The site on this target, a DUF6504 domain-containing protein from Candidatus Hakubella thermalkaliphila, posed a mixed chemical problem. Built mostly from strands, it set acidic side chains beside nonpolar ones, so a binder had to cover greasy surface without leaving nearby charges stripped of water and unpaired.

Target sequence: MGVALDLRRFVMGELIAENIEVTFEQRIGGKLPLAFRWRGEGYEIQKVLEVWEEHGLGKAPLRRPHWWQRRHRVHYIVKLEDGETYEIYWDRGSKKKDWTLLKRI

Starting antibody Fv: VH: EVQLVESGGGLVQPGGSLRLSCAASGFAFRYYSMSWVRQAPGKGLEWVANIEKDENKKYYLDSLKGRFTISRDNAKNSLYLQMNSLRAEDTAVYYCARPHIFNPHRLGPWGQGTLVTVSS VL: DIQMTQSPSSLSASVGDRVTITCRASQGDSDSFAWYQQKPGKAPKLLLYAASTLQSGVPSRFSGSGSGTDFTLTISSLQPEDFATYYCQQGSGGIITFGQGTKVEIK

Here is the predicted structure of the unmutated complex.
Amino acid sequence: MGVALDLRRFVMGELIAENIEVTFEQRIGGKLPLAFRWRGEGYEIQKVLEVWEEHGLGKAPLRRPHWWQRRHRVHYIVKLEDGETYEIYWDRGSKKKDWTLLKRI
Amino acid sequence: EVQLVESGGGLVQPGGSLRLSCAASGFAFRYYSMSWVRQAPGKGLEWVANIEKDENKKYYLDSLKGRFTISRDNAKNSLYLQMNSLRAEDTAVYYCARPHIFNPHRLGPWGQGTLVTVSS
Amino acid sequence: DIQMTQSPSSLSASVGDRVTITCRASQGDSDSFAWYQQKPGKAPKLLLYAASTLQSGVPSRFSGSGSGTDFTLTISSLQPEDFATYYCQQGSGGIITFGQGTKVEIK
């Protein structure tokens, strides 16, 4: 069942919510993040611990949103070279495909 | 897990040639620079060569230019060192090392090394 | 070419001692500076980079300082697992240079 996953989604961390520049390997159906720059500093990703897809509506949705208006993010829990664990994501549905460093766990 | 496994070491006569290999696994090899570092028995570390990820830019210890060639095959996740005109002073354990993705001078992880002995 | 000279070449110390190793570069315009630890039969291990930044997992008794041509590694209270050979390392462009090493032995 998804109870353990639900509890992890409620775990409080340090919110960051900043854009980052990610180095990734393009794979069939996804991206493997390898490293990123944050606040001018470069960090290697030592390990990807978890990956999941989030589906939801973006900002103020239409009364009956079309399928292309749905938010589709791919989230990663990553361990960086500093020994700390972070959540990052990119938005598969956006044109820019920007990456976000969401929080430190 | 990141692994680097060197092979191809052995006994060779002065003036001979050897080709070392480093098999890489557990990471996206083609996105990293790669280095060779050697250590003569009982002596210190000596950097040998580096090869960049996207270009065939290659850097060598000055005294080894013309004798040693670093190369890579990204399809096979493999790093190579071709050693020609070998001399007794080339006797060493040769390590394969992975530089940091953003800082090519920061080395690690390392392999276990392969011994090259140049002797009559 | 840059030359790196470590001092001393070897030293004997007891558990609990404060140990200082120095490294002098022949030129002062390097792009990077690091310290490595190596135990017999093992590959080197990165201790510090950017002269003073501790690698993840390295105990806080290790510290580094210096800039330009003069760099120092300090172990504030030597532990049994710290008996090893230590190397400084400088990088400039595509070139890496190691110091000759400092062997730290048990007294």

All the complexes were modeled, and every binding outcome was a prediction drawn from them, not a measurement. Binder residues are marked HC (heavy chain) or LC (light chain), and unmarked residues belong to the target. Numbering is sequential along each chain.

At the start, CDR-H3 lay against the stretch from Ala35 to Glu44 and reached Glu81. CDR-H1 rested on Glu25 and Leu34, and CDR-L2 touched Asp82. Each trial applied its swaps to the best design so far and was compared with it.

## Trial 1: HC 102 and LC 49

HC Phe102→Asn with LC Tyr49→Ile ranked far lower. The CDR-H3 phenylalanine had lain across Ala35, Phe36, Arg37, Gly42 and Tyr43, while the framework tyrosine only grazed Glu81. The variant could not be placed reliably on the target. Losing the broad phenyl ring was the likelier cause, though the swaps were not separated.

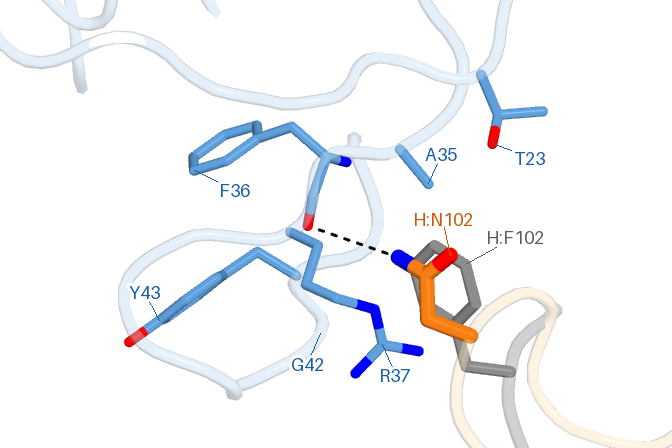
HC Phe102→Asn near Ala35, Phe36 and Arg37, with the old side chain gray, the new one orange and target residues blue. Each close-up shows one of several predicted models, with close polar atoms joined by dashes; a bond that most other predictions lack is treated as absent in the text.

## Trial 2: HC 100 and 102

Predicted affinity decreased with HC His100→Arg and HC Phe102→Gln. In CDR-H3, the arginine kept histidine's packing on Glu44 and turned its hydrogen bond to Glu81 into a salt bridge. The glutamine hydrogen-bonded to Arg37 and made a backbone hydrogen bond with Glu44, but gave up Phe36 and Tyr43. Nearby, HC Arg98 lost its salt bridge to Glu44, and HC Arg106 its bridge to Glu81. The new polar contacts apparently did not repay these losses.

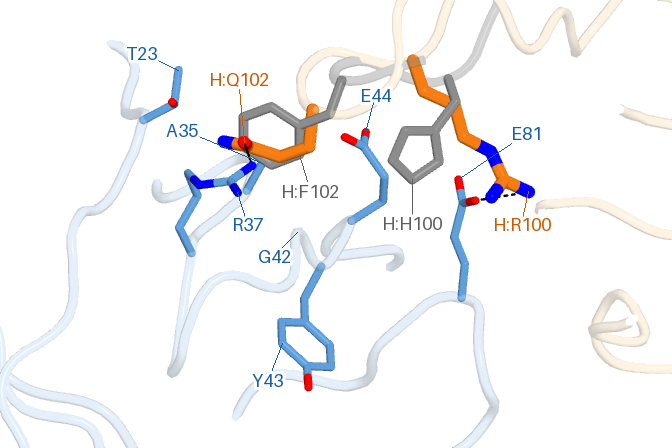
HC His100→Arg and HC Phe102→Gln with Arg37, Glu44 and Glu81.

## Trial 3: HC 98

HC Arg98→Pro was predicted to be very harmful. The arginine, at the base of CDR-H3, had paired with Glu44, and no dependable complex emerged without it. Proline removes the charge and also restricts the backbone, so either lost pairing or a distorted loop could have been responsible.

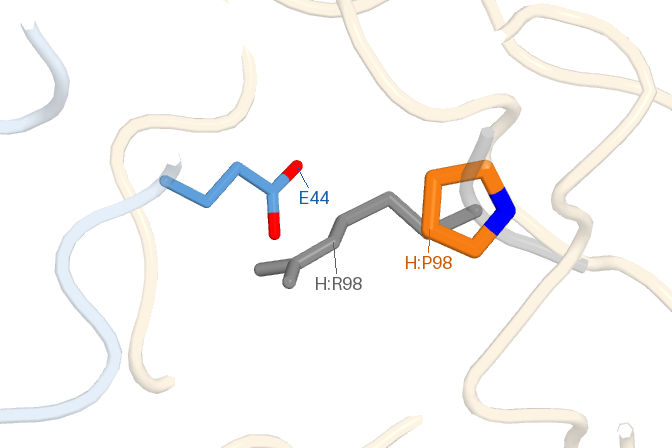
HC Arg98→Pro beside Glu44, overlaid on the earlier design's pose.

## Trial 4: HC 101 and LC 49

The pair HC Ile101→Leu and LC Tyr49→Leu scored far below the starting design. The CDR-H3 isoleucine had packed against Ala35 and Glu44, with a backbone hydrogen bond to the latter; the tyrosine had only brushed Glu81. The variant's position was uncertain. Leucine branches farther from the backbone than isoleucine and may have fitted poorly, but the LC swap could also have mattered.

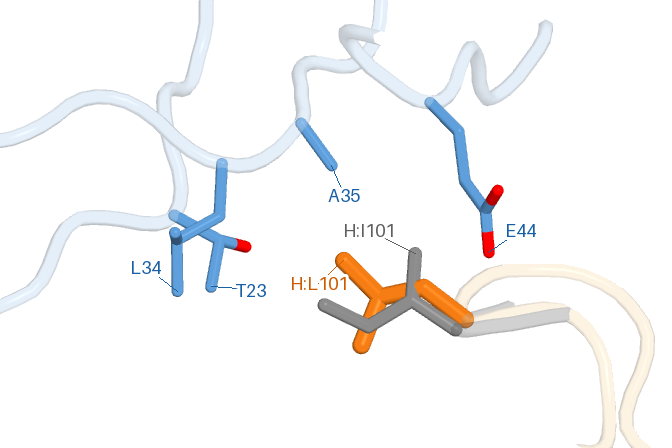
HC Ile101→Leu near Leu34, Ala35 and Glu44, overlaid on the earlier design's pose.

## Trial 5: HC 28

Predicted affinity increased with HC Ala28→Ser. This CDR-H1 alanine had packed on Leu34. Serine kept that contact and added a hydrogen bond to Glu25, probably helping because a small hydroxyl can serve a carboxylate without crowding its neighbors. The swap was carried forward.

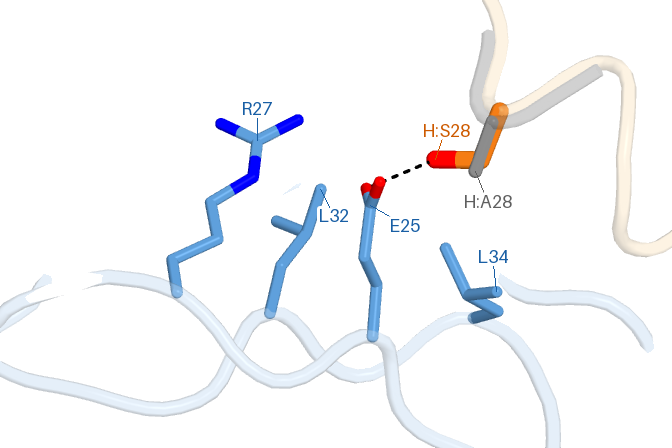
HC Ala28→Ser with Glu25 and Leu34.

## Trial 6: HC 32 and 102

Together, HC Tyr32→Trp and HC Phe102→Tyr ranked higher. In CDR-H1, the old tyrosine had scarcely reached Leu34 and Glu44, whereas tryptophan packed on both and hydrogen-bonded to Glu44. HC Tyr102 retained most of phenylalanine's packing, apart from Tyr43, and added hydrogen bonds to Thr23 and the backbone of Ala35 and Phe36. HC His100 lost some packing on Glu81. Both new rings combined a flat face with a polar group, which plausibly suited this mixed surface. They were kept together, their separate shares unknown.

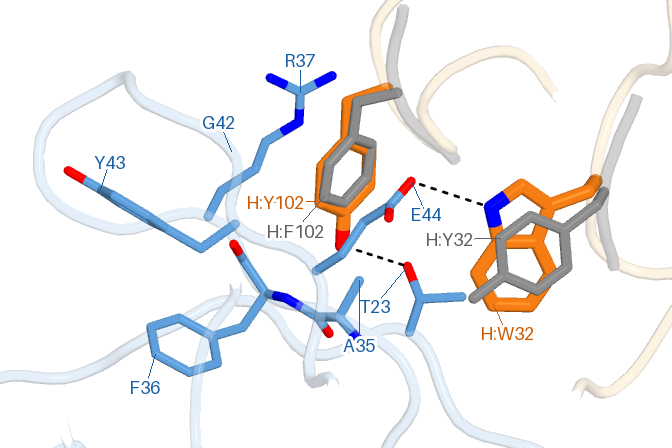
HC Tyr32→Trp and HC Phe102→Tyr with Thr23, Ala35, Phe36 and Glu44.

## Trial 7: HC 102 and LC 56

HC Tyr102→Met with LC Ser56→Asn was predicted to be harmful. Methionine still touched Ala35, Arg37 and Gly42, but lost Phe36 and all the tyrosine's hydrogen bonds. In CDR-L2, asparagine rested on Asp82 just as serine had. The contacts thus pointed toward HC 102, where a flexible nonpolar chain seemed a poor substitute for the ring.

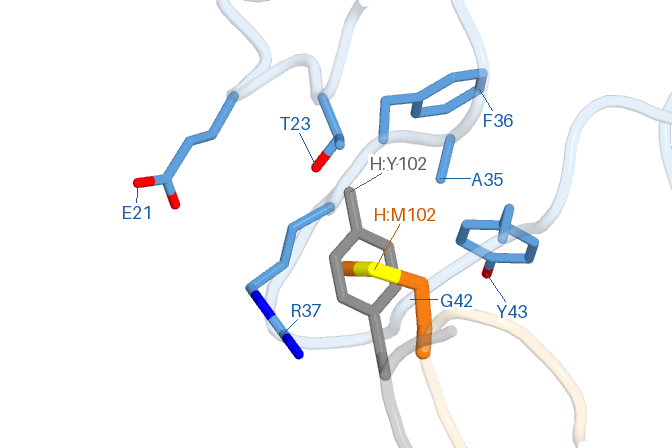
HC Tyr102→Met with Thr23, Ala35, Phe36 and Arg37.

## Trial 8: HC 32

HC Trp32→Phe was predicted to be harmless, ranking about level. Phenylalanine kept the packing on Glu44 but lost the hydrogen bond and the contact with Leu34. Those extras therefore seemed dispensable, which hinted, without proving, that HC Tyr102 mattered more in trial 6. Tryptophan stayed.

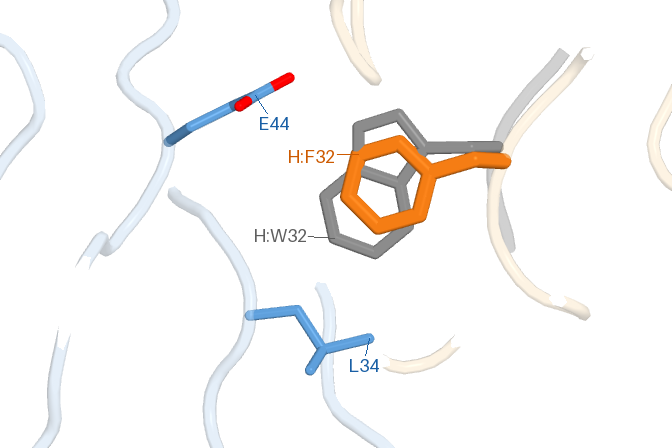
HC Trp32→Phe with Leu34 and Glu44.

## Trial 9: HC 101 and 102

Predicted affinity decreased sharply with HC Ile101→Gly and HC Tyr102→Pro. These neighbors had covered Ala35 to Arg37, Gly42 and Glu44, and their replacement left no trustworthy pose. Glycine loosens a backbone and proline constrains it, so the loop may have lost its shape along with its packing.

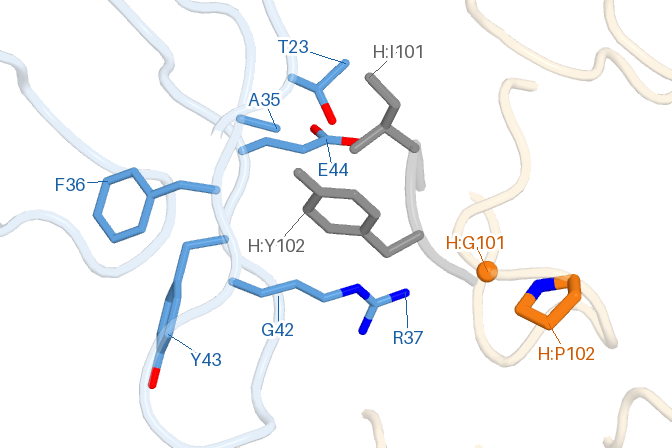
HC Ile101→Gly and HC Tyr102→Pro near Ala35, Arg37 and Glu44, overlaid on the earlier design's pose.

## Trial 10: HC 31 and LC 56

HC Tyr31→Asn with LC Ser56→His left predicted affinity about unchanged. The CDR-H1 asparagine kept tyrosine's contact with Leu34 but not with Glu25. Histidine held on to Asp82, hydrogen-bonded to its backbone and extended to Gly83. A loss may have canceled a gain, or neither mattered much. Neither swap was kept.

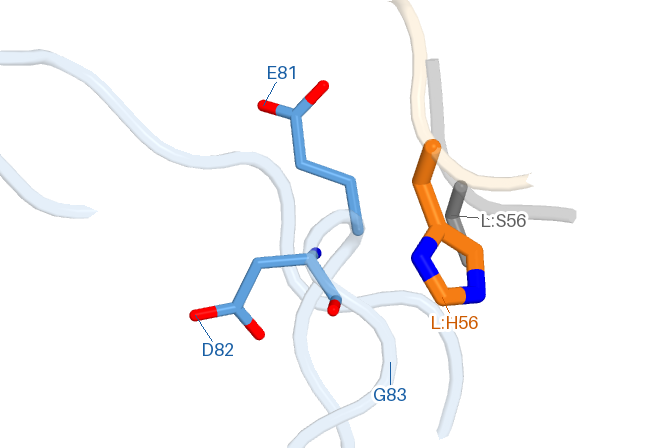
LC Ser56→His with Glu81, Asp82 and Gly83.

## Trial 11: HC 100

HC His100→Asp scored far below the best design so far. Histidine had packed on Glu44 and hydrogen-bonded to Glu81; with aspartate, the model found no convincing placement. A negative charge between these glutamates would be expected to repel both.

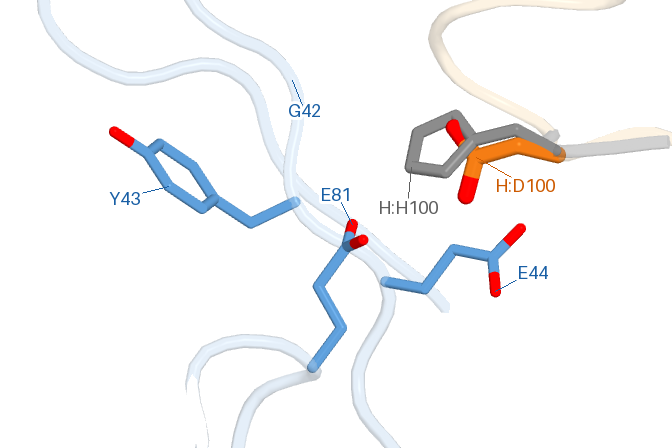
HC His100→Asp near Glu44 and Glu81, overlaid on the earlier design's pose.

## Trial 12: HC 101 and 106

HC Ile101→Arg plus HC Arg106→Asn ranked much lower. The swaps removed isoleucine's compact fit against Ala35 and Glu44 and the charge that had paired with Glu81, and the complex became uncertain. Either could have been costly; moving a positive charge within CDR-H3 evidently did not preserve the fit.

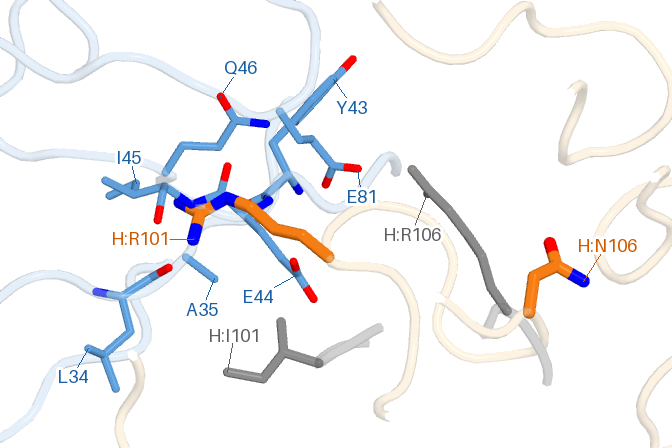
HC Ile101→Arg and HC Arg106→Asn near Ala35, Glu44 and Glu81, overlaid on the earlier design's pose.

## Trial 13: HC 31 and 102

HC Tyr31→His with HC Tyr102→Val was predicted to be severely harmful. The tyrosines had covered Glu25 and Leu34, and the patch around Phe36, respectively. No reliable pose remained. Since HC 31 had accepted asparagine in trial 10, suspicion fell on valine, which is short and lacks a hydroxyl.

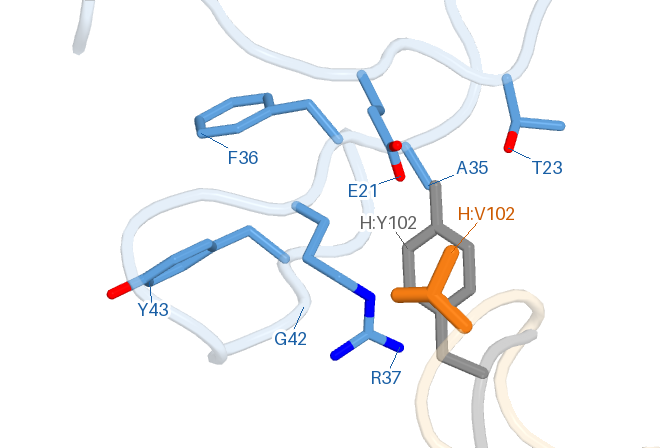
HC Tyr102→Val with Thr23, Ala35, Phe36 and Arg37.

## Trial 14: LC 49 and 56

LC Tyr49→Arg with LC Ser56→Phe was predicted to be helpful. The framework tyrosine had no lasting target contact by then, whereas arginine formed a salt bridge with Glu41. Phenylalanine extended serine's packing from Asp82 to Gly83, whose lack of a side chain can let a ring approach closely. Charge pairing, broader coverage or both could explain the gain. Both swaps were carried forward.

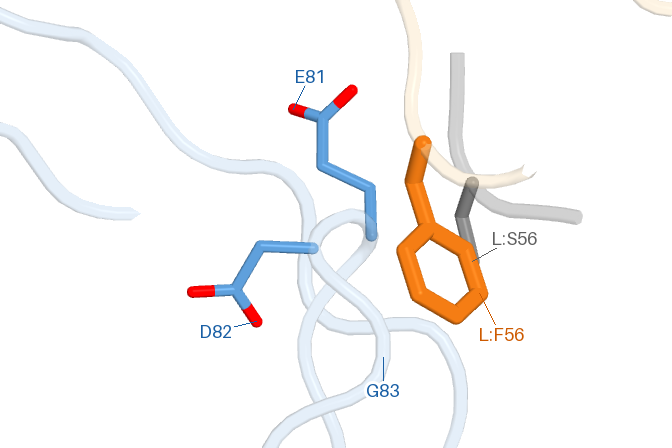
LC Ser56→Phe with Glu81, Asp82 and Gly83.

## Trial 15: HC 54 and 55

With HC Asp54→Asn and HC Glu55→Ser, the design ranked about the same. These CDR-H2 positions made no persistent contact before or after. Removing negative charge offered no clear benefit, probably because it lay away from the target's acids, and the swaps were dropped.

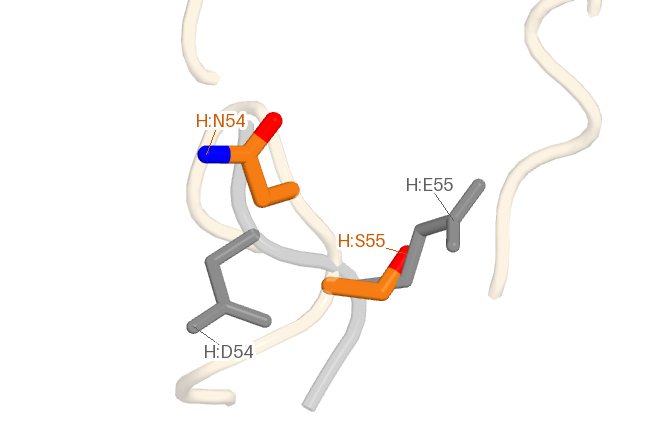
HC Asp54→Asn and HC Glu55→Ser, with no target residue close enough to draw.

## Trial 16: HC 102

Predicted affinity decreased steeply with HC Tyr102→Gln. Glutamine hydrogen-bonded to Thr23 and Arg37 and still touched Ala35 and Gly42. However, it lost tyrosine's packing on Phe36 and Arg37 and its hydrogen bonds to the target backbone. This lone swap suggested that polar contacts could not replace the ring, consistent with every nonaromatic variant at this position.

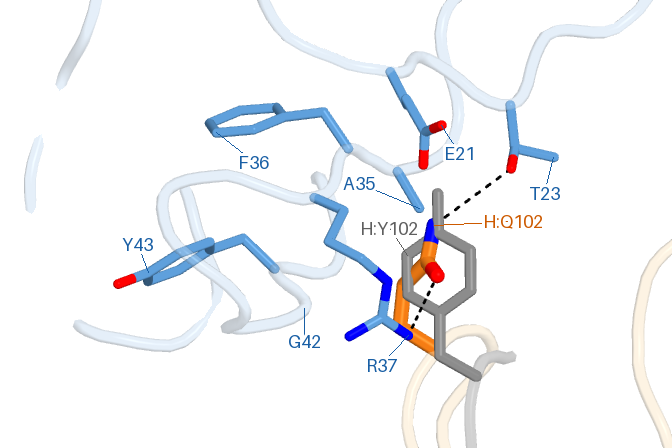
HC Tyr102→Gln with Thr23, Ala35, Phe36 and Arg37.

## What the target wanted

The best design overall came from trial 14 and carried HC Ala28→Ser, HC Tyr32→Trp, HC Phe102→Tyr, LC Tyr49→Arg and LC Ser56→Phe. It ranked far above the start, with a confidently modeled interface.

Final sequence: VH: EVQLVESGGGLVQPGGSLRLSCAASGFSFRYWSMSWVRQAPGKGLEWVANIEKDENKKYYLDSLKGRFTISRDNAKNSLYLQMNSLRAEDTAVYYCARPHIYNPHRLGPWGQGTLVTVSS VL: DIQMTQSPSSLSASVGDRVTITCRASQGDSDSFAWYQQKPGKAPKLLLRAASTLQFGVPSRFSGSGSGTDFTLTISSLQPEDFATYYCQQGSGGIITFGQGTKVEIK

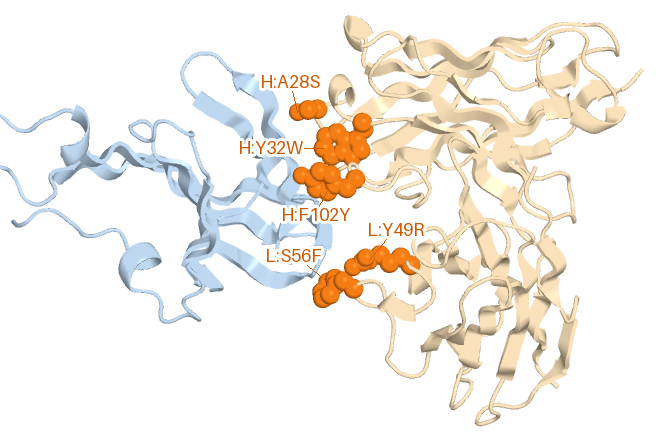
The whole final complex, with the target pale blue, the binder pale orange and side chains that differ from the start as orange spheres.

The predictions favored an interface centered on CDR-H3, with an aromatic ring at HC 102 lying over Ala35 to Arg37 and Gly42; the best design used tyrosine, which also reached Thr23. They favored keeping HC Arg98 opposite Glu44 and HC His100 between Glu44 and Glu81. Compact HC Ile101 also looked worth keeping, although it was never changed alone.

Around that core, they favored a small hydrogen-bond donor at HC 28 for Glu25, either tryptophan or phenylalanine at HC 32, and the combination of LC Arg49 facing Glu41 with LC Phe56 over Asp82 and Gly83. They argued against nonaromatic side chains at HC 102, an acid at HC 100, and proline or glycine at the CDR-H3 positions where these were tried.